The target is the iron transporter FeoA: MPNNVCLLSDLTPGDSAIITSISEEAPDAVRRRLNDLGFAPGTPITMTRRAPMGDPSMFRLRDYNICLRKSEAQQLHVTTPTSP

The starting antibody Fv, numbered sequentially along each chain: VH: DVQLQESGPSLVKPSQTLSLTCSVTGDSISDGVWSWIRKFPGNRLEYMGYVFWNGKTYYNPSLKSRISITRDTSKNQYYLDLNSVTTEDTATYYCANHPFDYWGQGTLVTVSA VL: DIVLTQSPATLSVTPGNSVSLSCRASQSVEKNLHWYQQKSHESPRLLIKYASTLQSGIPSRFSGSGSGTDFTLSINSVETEDFGMYFCQQLLVFPYTFGGGTKLEIK

The two are predicted to dock like this:
């Protein structure tokens, strides 16, 4: 994978990213749910917090917050900008 | 509809700081991702950096510590500061939103002694 | 940085004919590629997003194709208002680099 490309599940609180794709290996039900929730290529997203047990994680999209479990978030590829 | 407009000086001397303002109407800068892009003479475009709705900024490594992007959410404006300019920074500067469907009209900044 | 090479640098066409513009990336950008039109003294105008999705308000004579490293912008039956510069931009790996442009001019 190119530099700065990782999984949404790899983000930590305060990280920002832009969604690049949904995994081709994602289960159909997961893919459909992620599409319905607006996790499309080009969507900006920030990781806001993780539950104390480490799952689920909360993310902010432009208009709302949504919690995803690791099994869902790991199906999303994101580009993460790096500042020197 | 969203509109962006750049403003600032058209002439800057070498070693000074180039400072530009992008004024945004039709959307709140607290709800989006906002960019600076420049076009050099000869039609070369360079993505300079952007700022997310949480205030986090990301800069092109080619600009290193010379670039700063800031915002004033109460004025719905965001800003570009480029330090220690040289004549190689002469360009037309654009502000734009993500996903790049709205651009300002651009402002030419000339760096000259 | 990912380098985008656009070809040809200049393309002369008679209105009514169709053309294709090429953008080649130095490494795969998957489908993360936009196409822009820029006319003299104007800002860039988004035409195609994510390789093949037509931006709202853009005429259907514009289309995009490709994935990975090789991308094409096609204009079916060029109209006089289509003359100008065309740029590609990749959006997979920051910084989001642009191609050098193709000038479309009247033959």
């Amino acid at each position: 994978m190119p530099n700065n490309v990782c999984l949404l599940s790899d983000l930590t609180p305060g990280d920002s990213a832009i969604i690049t794709s949904i995994s081709e290996e994602a289960p159909d039900a997961v893919r459909r749910r992620l599409n319905d929730l607006g996790f499309a290529p080009g969507t900006p997203i920030t990781m806001t917090r993780r539950a104390p047990m480490g799952d689920p994680s909360m993310f902010r999209l432009r208009d709302y917050n949504i919690c995803l479990r690791k099994s869902e978030a790991q199906q999303l590829h994101v580009t993460t900008p790096t500042s020197p | 509809d969203v509109q962006l407009q750049e403003s600032g000086p058209s002439l800057v001397k070498p070693s000074q700081t180039l400072s530009l303002t992008c004024s945004v109407t039709g959307d709140s800068i607290s709800d989006g991702v906002w960019s600076w892009i420049r076009k050099f003479p000869g039609n070369r475009l360079e993505y300079m950096g952007y700022v997310f709705w949480n205030g986090k900024t990301y800069y092109n490594p080619s600009l290193k510590s010379r670039i700063s992007i800031t915002r004033d959410t109460s004025k719905n404006q965001y800003y570009l500061d480029l330090n220690s300019v040289t004549t190689e920074d002469t360009a037309t500067y654009y502000c734009a939103n993500h996903p790049f469907d709205y651009w300002g009209q651009g402002t030419l900044v000339t760096v000259s002694a | 940085d990912i380098v985008l090479t656009q070809s040809p640098a200049t393309l002369s066409v008679t209105p009514g004919n169709s053309v294709s513009l090429s953008c080649r990336a130095s490494q795969s950008v998957e489908k993360n590629l936009h196409w822009y039109q820029q006319k003299s003294h104007e800002s860039p105008r988004l035409l195609i997003k994510y390789a093949s999705t037509l931006q709202s308000g853009i005429p259907s004579r514009f289309s995009g194709s490709g994935s990975g490293t090789d991308f094409t912008l096609s204009i079916n039956s060029v109209e006089t208002e289509d003359f100008g510069m065309y740029f590609c931009q990749q959006l997979l790996v920051f910084p989001y680099t642009f191609g050098g442009g193709t000038k479309l001019e009247i033959k």

All structures and binding effects here are computed and would need experiments to confirm them.

The first variant combines heavy W53Y with light N32L. Heavy W53 lies against target P44, I45, T46, R60, L61 and R62 and hydrogen-bonds to T46, while light N32 only grazes target T20. Under this variant, interaction with the target is predicted to be strongly disfavoured. No reliable pose emerges. Shrinking such a well-connected tryptophan is a plausible cause, though either substitution could contribute.

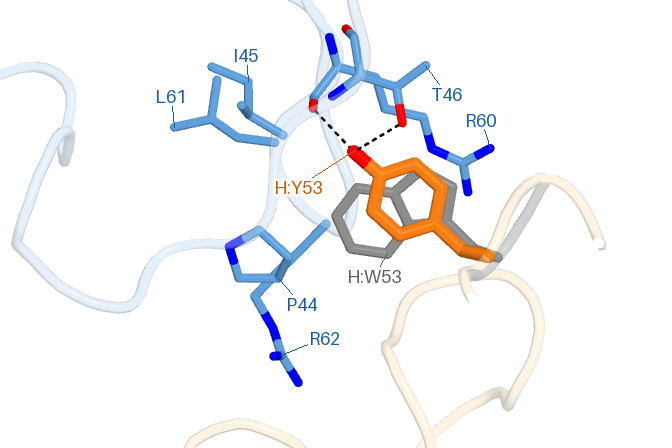
Heavy W53Y near target P44, T46 and R60, with the old side chain gray, the new one orange and target residues blue. Each close-up shows one of several predicted models, with close polar atoms joined by dashes; some don't hold up in repeat predictions, and the text doesn't count them.

Light V93Q/Y96W, also made on the starting design, replaces residues touching target P2 and I18, respectively. Predicted affinity moves sharply downward. The binder cannot be placed with confidence, so added polarity at one site and added bulk at the other remain only suspects.

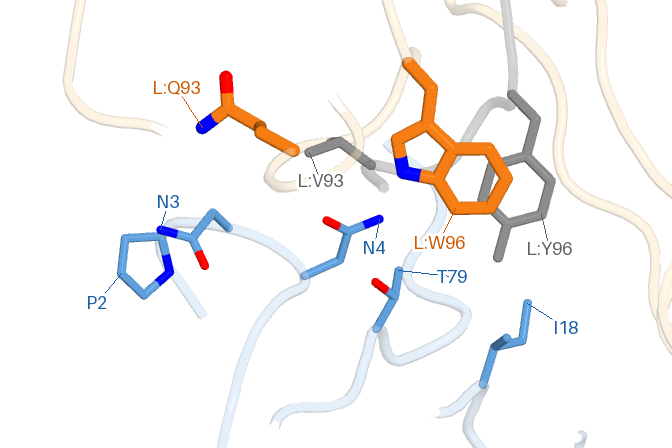
Light V93Q/Y96W beside target P2, N4, I18 and T79.

Heavy F52W enlarges a ring resting on target S16, A17, I18 and P44. My read of the prediction is a large gain in affinity. The tryptophan keeps those neighbours and reaches target T46 and P81. Its broader face probably covers this largely nonpolar patch better, even though heavy Y50 and H98 lose target I18 and light L92 loses target T20. This becomes the working design.

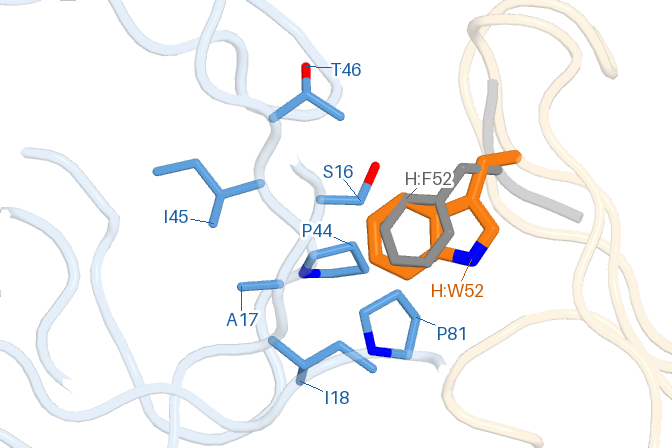
Heavy F52W with target S16, I18, P44, T46 and P81.

Heavy S28D puts a charge where serine has no steady target contact. The model points to greatly impaired binding. The binder adopts a different pose, with the aspartate just brushing target R69. That faint contact does not explain the loss, but a position outside the interface is evidently not always free to change.

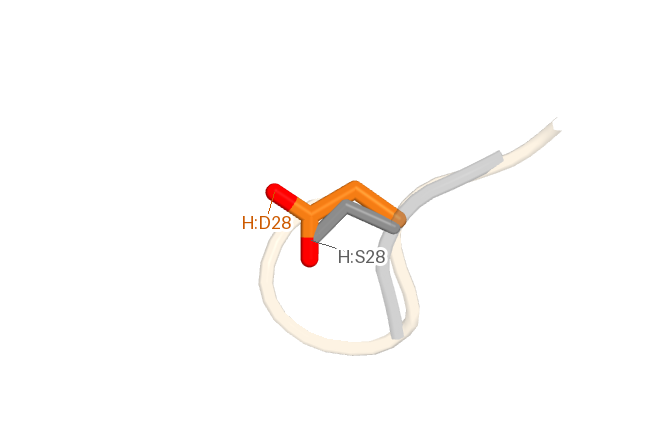
Heavy S28D, with no target residue close enough to draw.

Next, heavy S30N accompanies light F94D. The serine makes a backbone hydrogen bond with target R60. The phenylalanine covers target P81 and T82 and has a backbone hydrogen bond with S83. The expected effect on affinity is severely detrimental. There is no dependable pose, but a carboxylate is probably a poor replacement for a ring lying against proline.

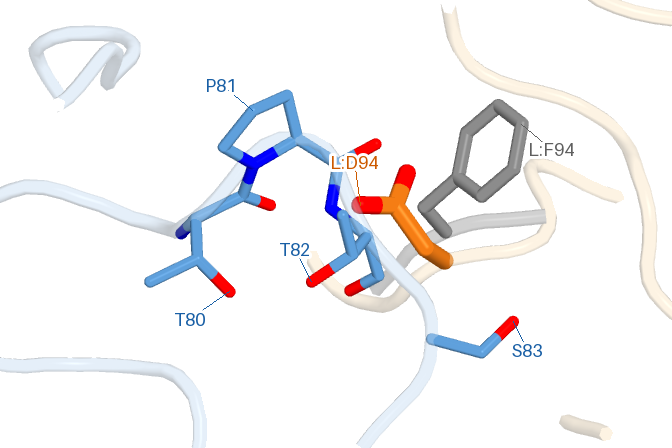
Light F94D beside target P81, T82 and S83.

Heavy W53Y now appears alone, replacing the tryptophan that spans target P44 to T46 and R60 to R62. With it engineered in, the target is predicted to find the binder a much looser partner. The tyrosine sits against target R69 and K70 instead, and light V93 loses target P2. Aromatic character alone seems insufficient: the original site probably needs the indole's size and hydrogen-bonding geometry.

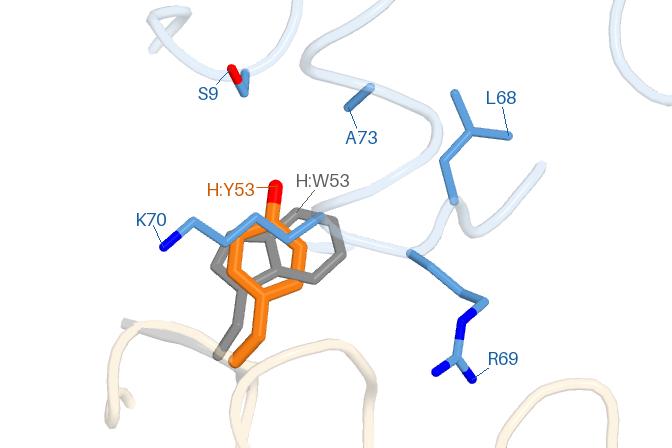
Heavy W53Y with target L68, R69 and K70.

Heavy Y58N with light F94Y alters two rings that both contact target P81 and T82. Heavy Y58 also hydrogen-bonds to target S16. Under this pair, the modelled interaction is heavily disfavoured, and the binder's placement is uncertain. Losing the heavy-chain ring may strip away packing, or the added light-chain hydroxyl may fit badly.

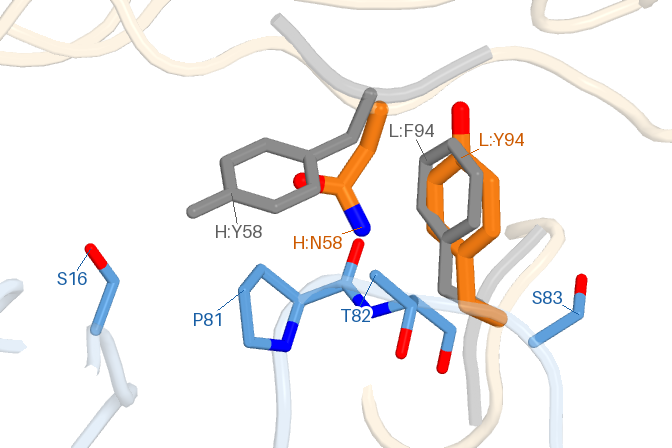
Heavy Y58N and light F94Y near target S16, P81 and T82.

Heavy Y50I/Y58F changes that same heavy Y58 together with heavy Y50, which touches target P81 and hydrogen-bonds to its backbone. Computed affinity falls steeply, and no clear pose results. Both replacements are hydrophobic but lack a hydroxyl, so lost hydrogen bonds could matter, as could isoleucine's different shape.

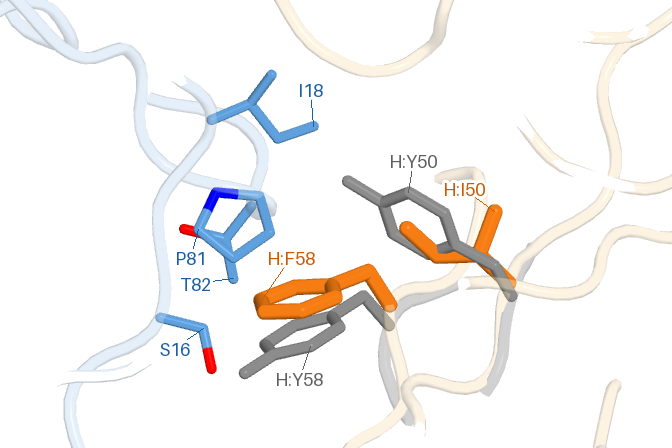
Heavy Y50I/Y58F near target S16, I18, P81 and T82.

Heavy Y58D changes only the tyrosine that meets target S16, P81 and T82. I read the prediction as a large loss in affinity. The aspartate stays against target P81 and T82 and forms hydrogen bonds with T82 and S83, but the pose shifts. Heavy V33 trades target P44 for I18, heavy Y50 leaves target P81, and heavy D31 loses its backbone bond with target R62. New local hydrogen bonds apparently cannot pay for this wider rearrangement.

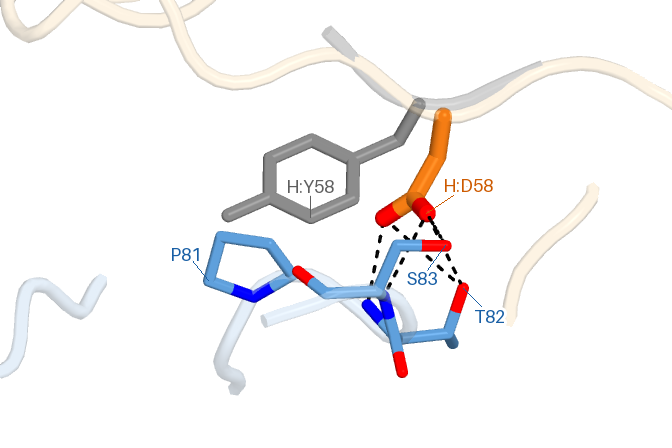
Heavy Y58D with target P81, T82 and S83.

Heavy Y50V and light Y50S replace a tyrosine on each chain, the heavy one against target P81 and the light one against target P41 and G42. Modelling indicates badly impaired binding, without a trustworthy pose. Small side chains probably cannot supply the flat surfaces that suit these prolines.

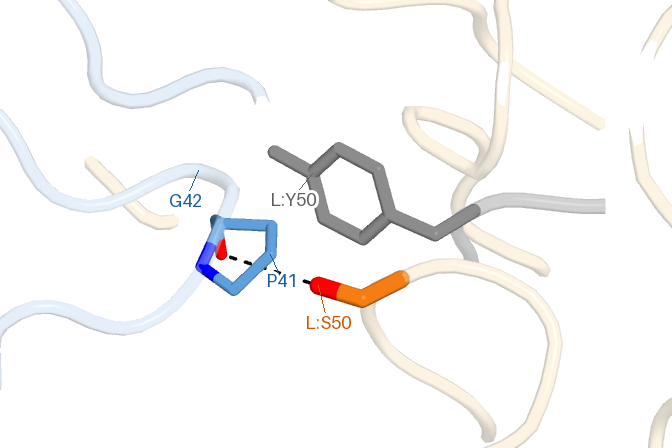
Light Y50S beside target P41 and G42.

Light L92D/Y96R introduces two charges. Light L92 touches target P2 and makes a backbone hydrogen bond with T79, while light Y96 now only skims target I18. The predicted effect on affinity is strongly detrimental. The new contacts cannot be established, but stripping water from charges beside nonpolar residues is likely to be costly.

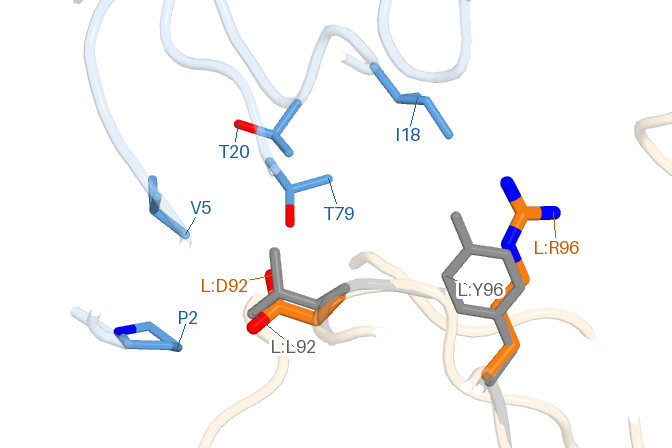
Light L92D/Y96R near target P2, I18, T20 and T79.

Heavy G32N and light E30I change peripheral residues that hardly reach target R62 and M1, respectively. With both built in, the target is expected to find the binder a tighter partner. Light I30 settles against target P2, while heavy N32 remains marginal. Light N32 gains contact with target T20, heavy W53 loses its packing against target T46, and heavy D31 approaches the like-charged target D63. Isoleucine meeting proline could explain the gain, although neither substitution is tested alone. Both join heavy F52W in the working design.

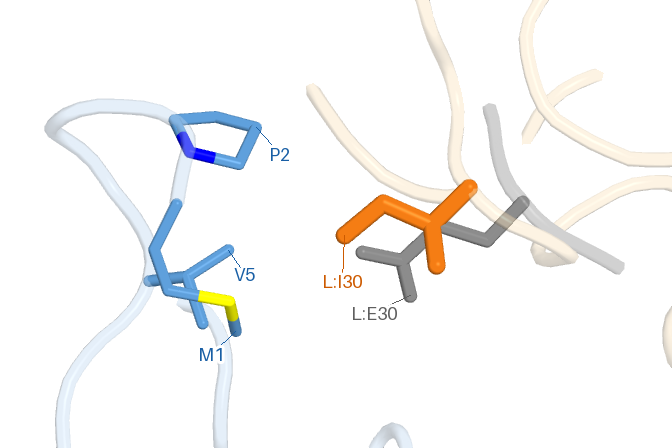
Light E30I with target M1, P2 and V5.

In light Y50W/F94L, the outgoing tyrosine lies on target P41 and G42 and now hydrogen-bonds to the G42 backbone, while the phenylalanine engages target P81 to S83. Under this variant, binding is predicted to be strongly disfavoured. The tryptophan keeps the packing without the hydrogen bond, the leucine retains only target P81, and heavy Y58 loses target P81 and T82. Thinner coverage of the target's C-terminal loop is a likely cause.

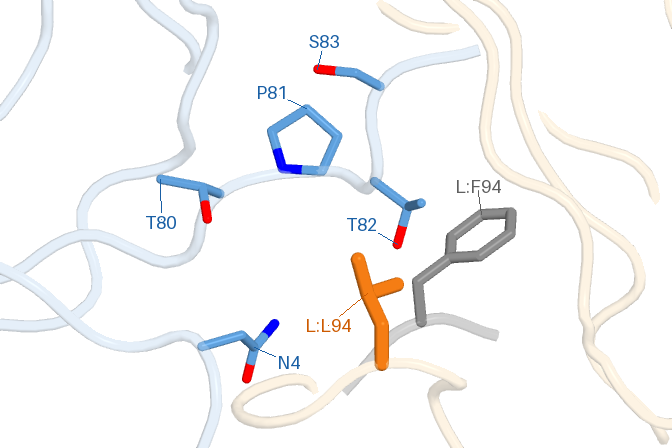
Light F94L near target P81, T82 and S83.

Heavy W52D/W53D replaces the tryptophans that together cover target S16 to I18, P44, I45, R60 to R62 and P81. Predicted affinity moves far downward, and no convincing pose is found. Any attraction to the target's arginines probably falls well short of replacing so much buried surface.

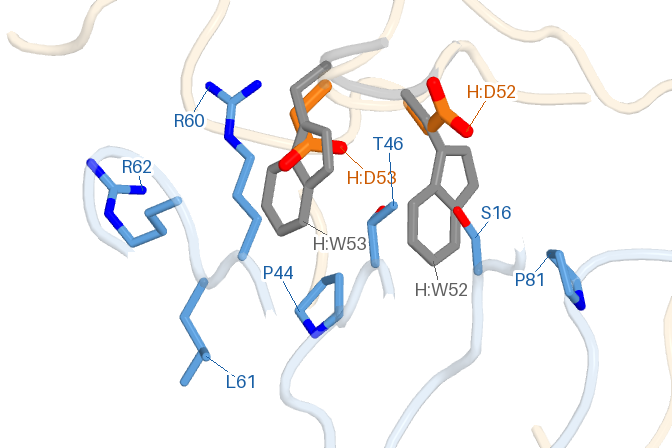
Heavy W52D/W53D near target S16, P44, R60 and R62.

Light N32M/Y50F changes the asparagine against target T20 and the tyrosine against target P41 and G42. My read of the modelling is a gain in affinity. Both new side chains keep that packing, although light F50 and heavy H98 no longer hydrogen-bond to target G42. Heavy H98 regains target I18, and light L92 packs against target T79 while losing V5. This edge seems to suit less polar surfaces, and the pair enters the working design together.

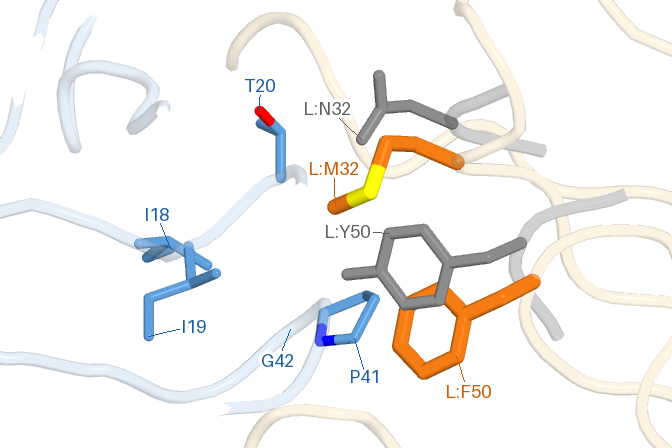
Light N32M/Y50F with target I18, T20, P41 and G42.

Light M32D/F50Y places an acid where methionine meets target T20 and restores the hydroxyl on the ring beside target P41 and G42. The model reports greatly impaired binding and leaves the pose unresolved. Since earlier working designs accommodate the tyrosine, the aspartate is the likelier cause.

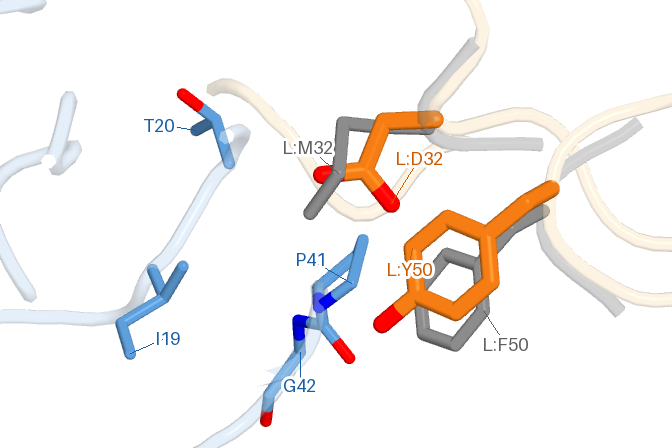
Light M32D/F50Y near target T20, P41 and G42.

Heavy N32G with light M32N restores two starting residues, replacing an asparagine that grazes target R62 and the methionine on target T20. The computed effect on affinity is detrimental. Both local contacts persist, but heavy H98 exchanges target I18 for its hydrogen bond to G42, and light L92 loses its packing against target T79. This fits a benefit from methionine, though the heavy-chain reversion may also count.

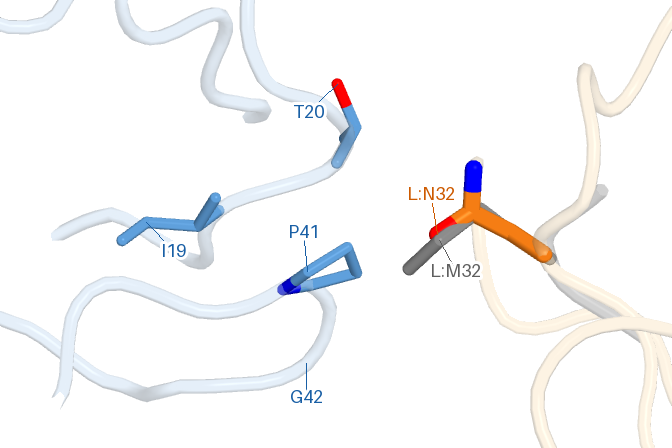
Light M32N beside target I19, T20, P41 and G42.

The best design carries heavy G32N/F52W and light E30I/N32M/Y50F, and is predicted to bind far better than the start, with a confidently modelled interface: VH: DVQLQESGPSLVKPSQTLSLTCSVTGDSISDNVWSWIRKFPGNRLEYMGYVWWNGKTYYNPSLKSRISITRDTSKNQYYLDLNSVTTEDTATYYCANHPFDYWGQGTLVTVSA VL: DIVLTQSPATLSVTPGNSVSLSCRASQSVIKMLHWYQQKSHESPRLLIKFASTLQSGIPSRFSGSGSGTDFTLSINSVETEDFGMYFCQQLLVFPYTFGGGTKLEIK

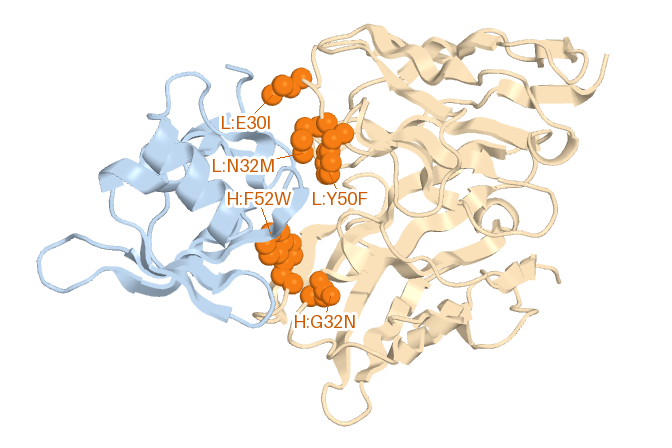
The final complex, with the target pale blue, the binder pale orange and side chains that differ from the start as orange spheres.

Against FeoA, the predictions favour broad aromatic surfaces at the centre of the interface. Tryptophan at heavy 52, covering target S16 to I18, P44 and P81, gives the clearest individual gain. Tryptophan at heavy 53 bridges target P44 and R60 to R62, a role tyrosine does not fill. Nearby, heavy D27 and D31 form salt bridges with target R62 and R60, though neither is varied.

Around target P81, the predictions favour keeping heavy Y50, heavy Y58 and light F94. Along the light-chain edge they favour nonpolar side chains: light I30 on target P2, light M32 on target T20 and light F50 on target P41 and G42, with the caution that each arrives in a pair. They argue against shrinking the interface rings, adding charge beside nonpolar patches or at heavy 28, and accepting new hydrogen bonds at the price of established packing.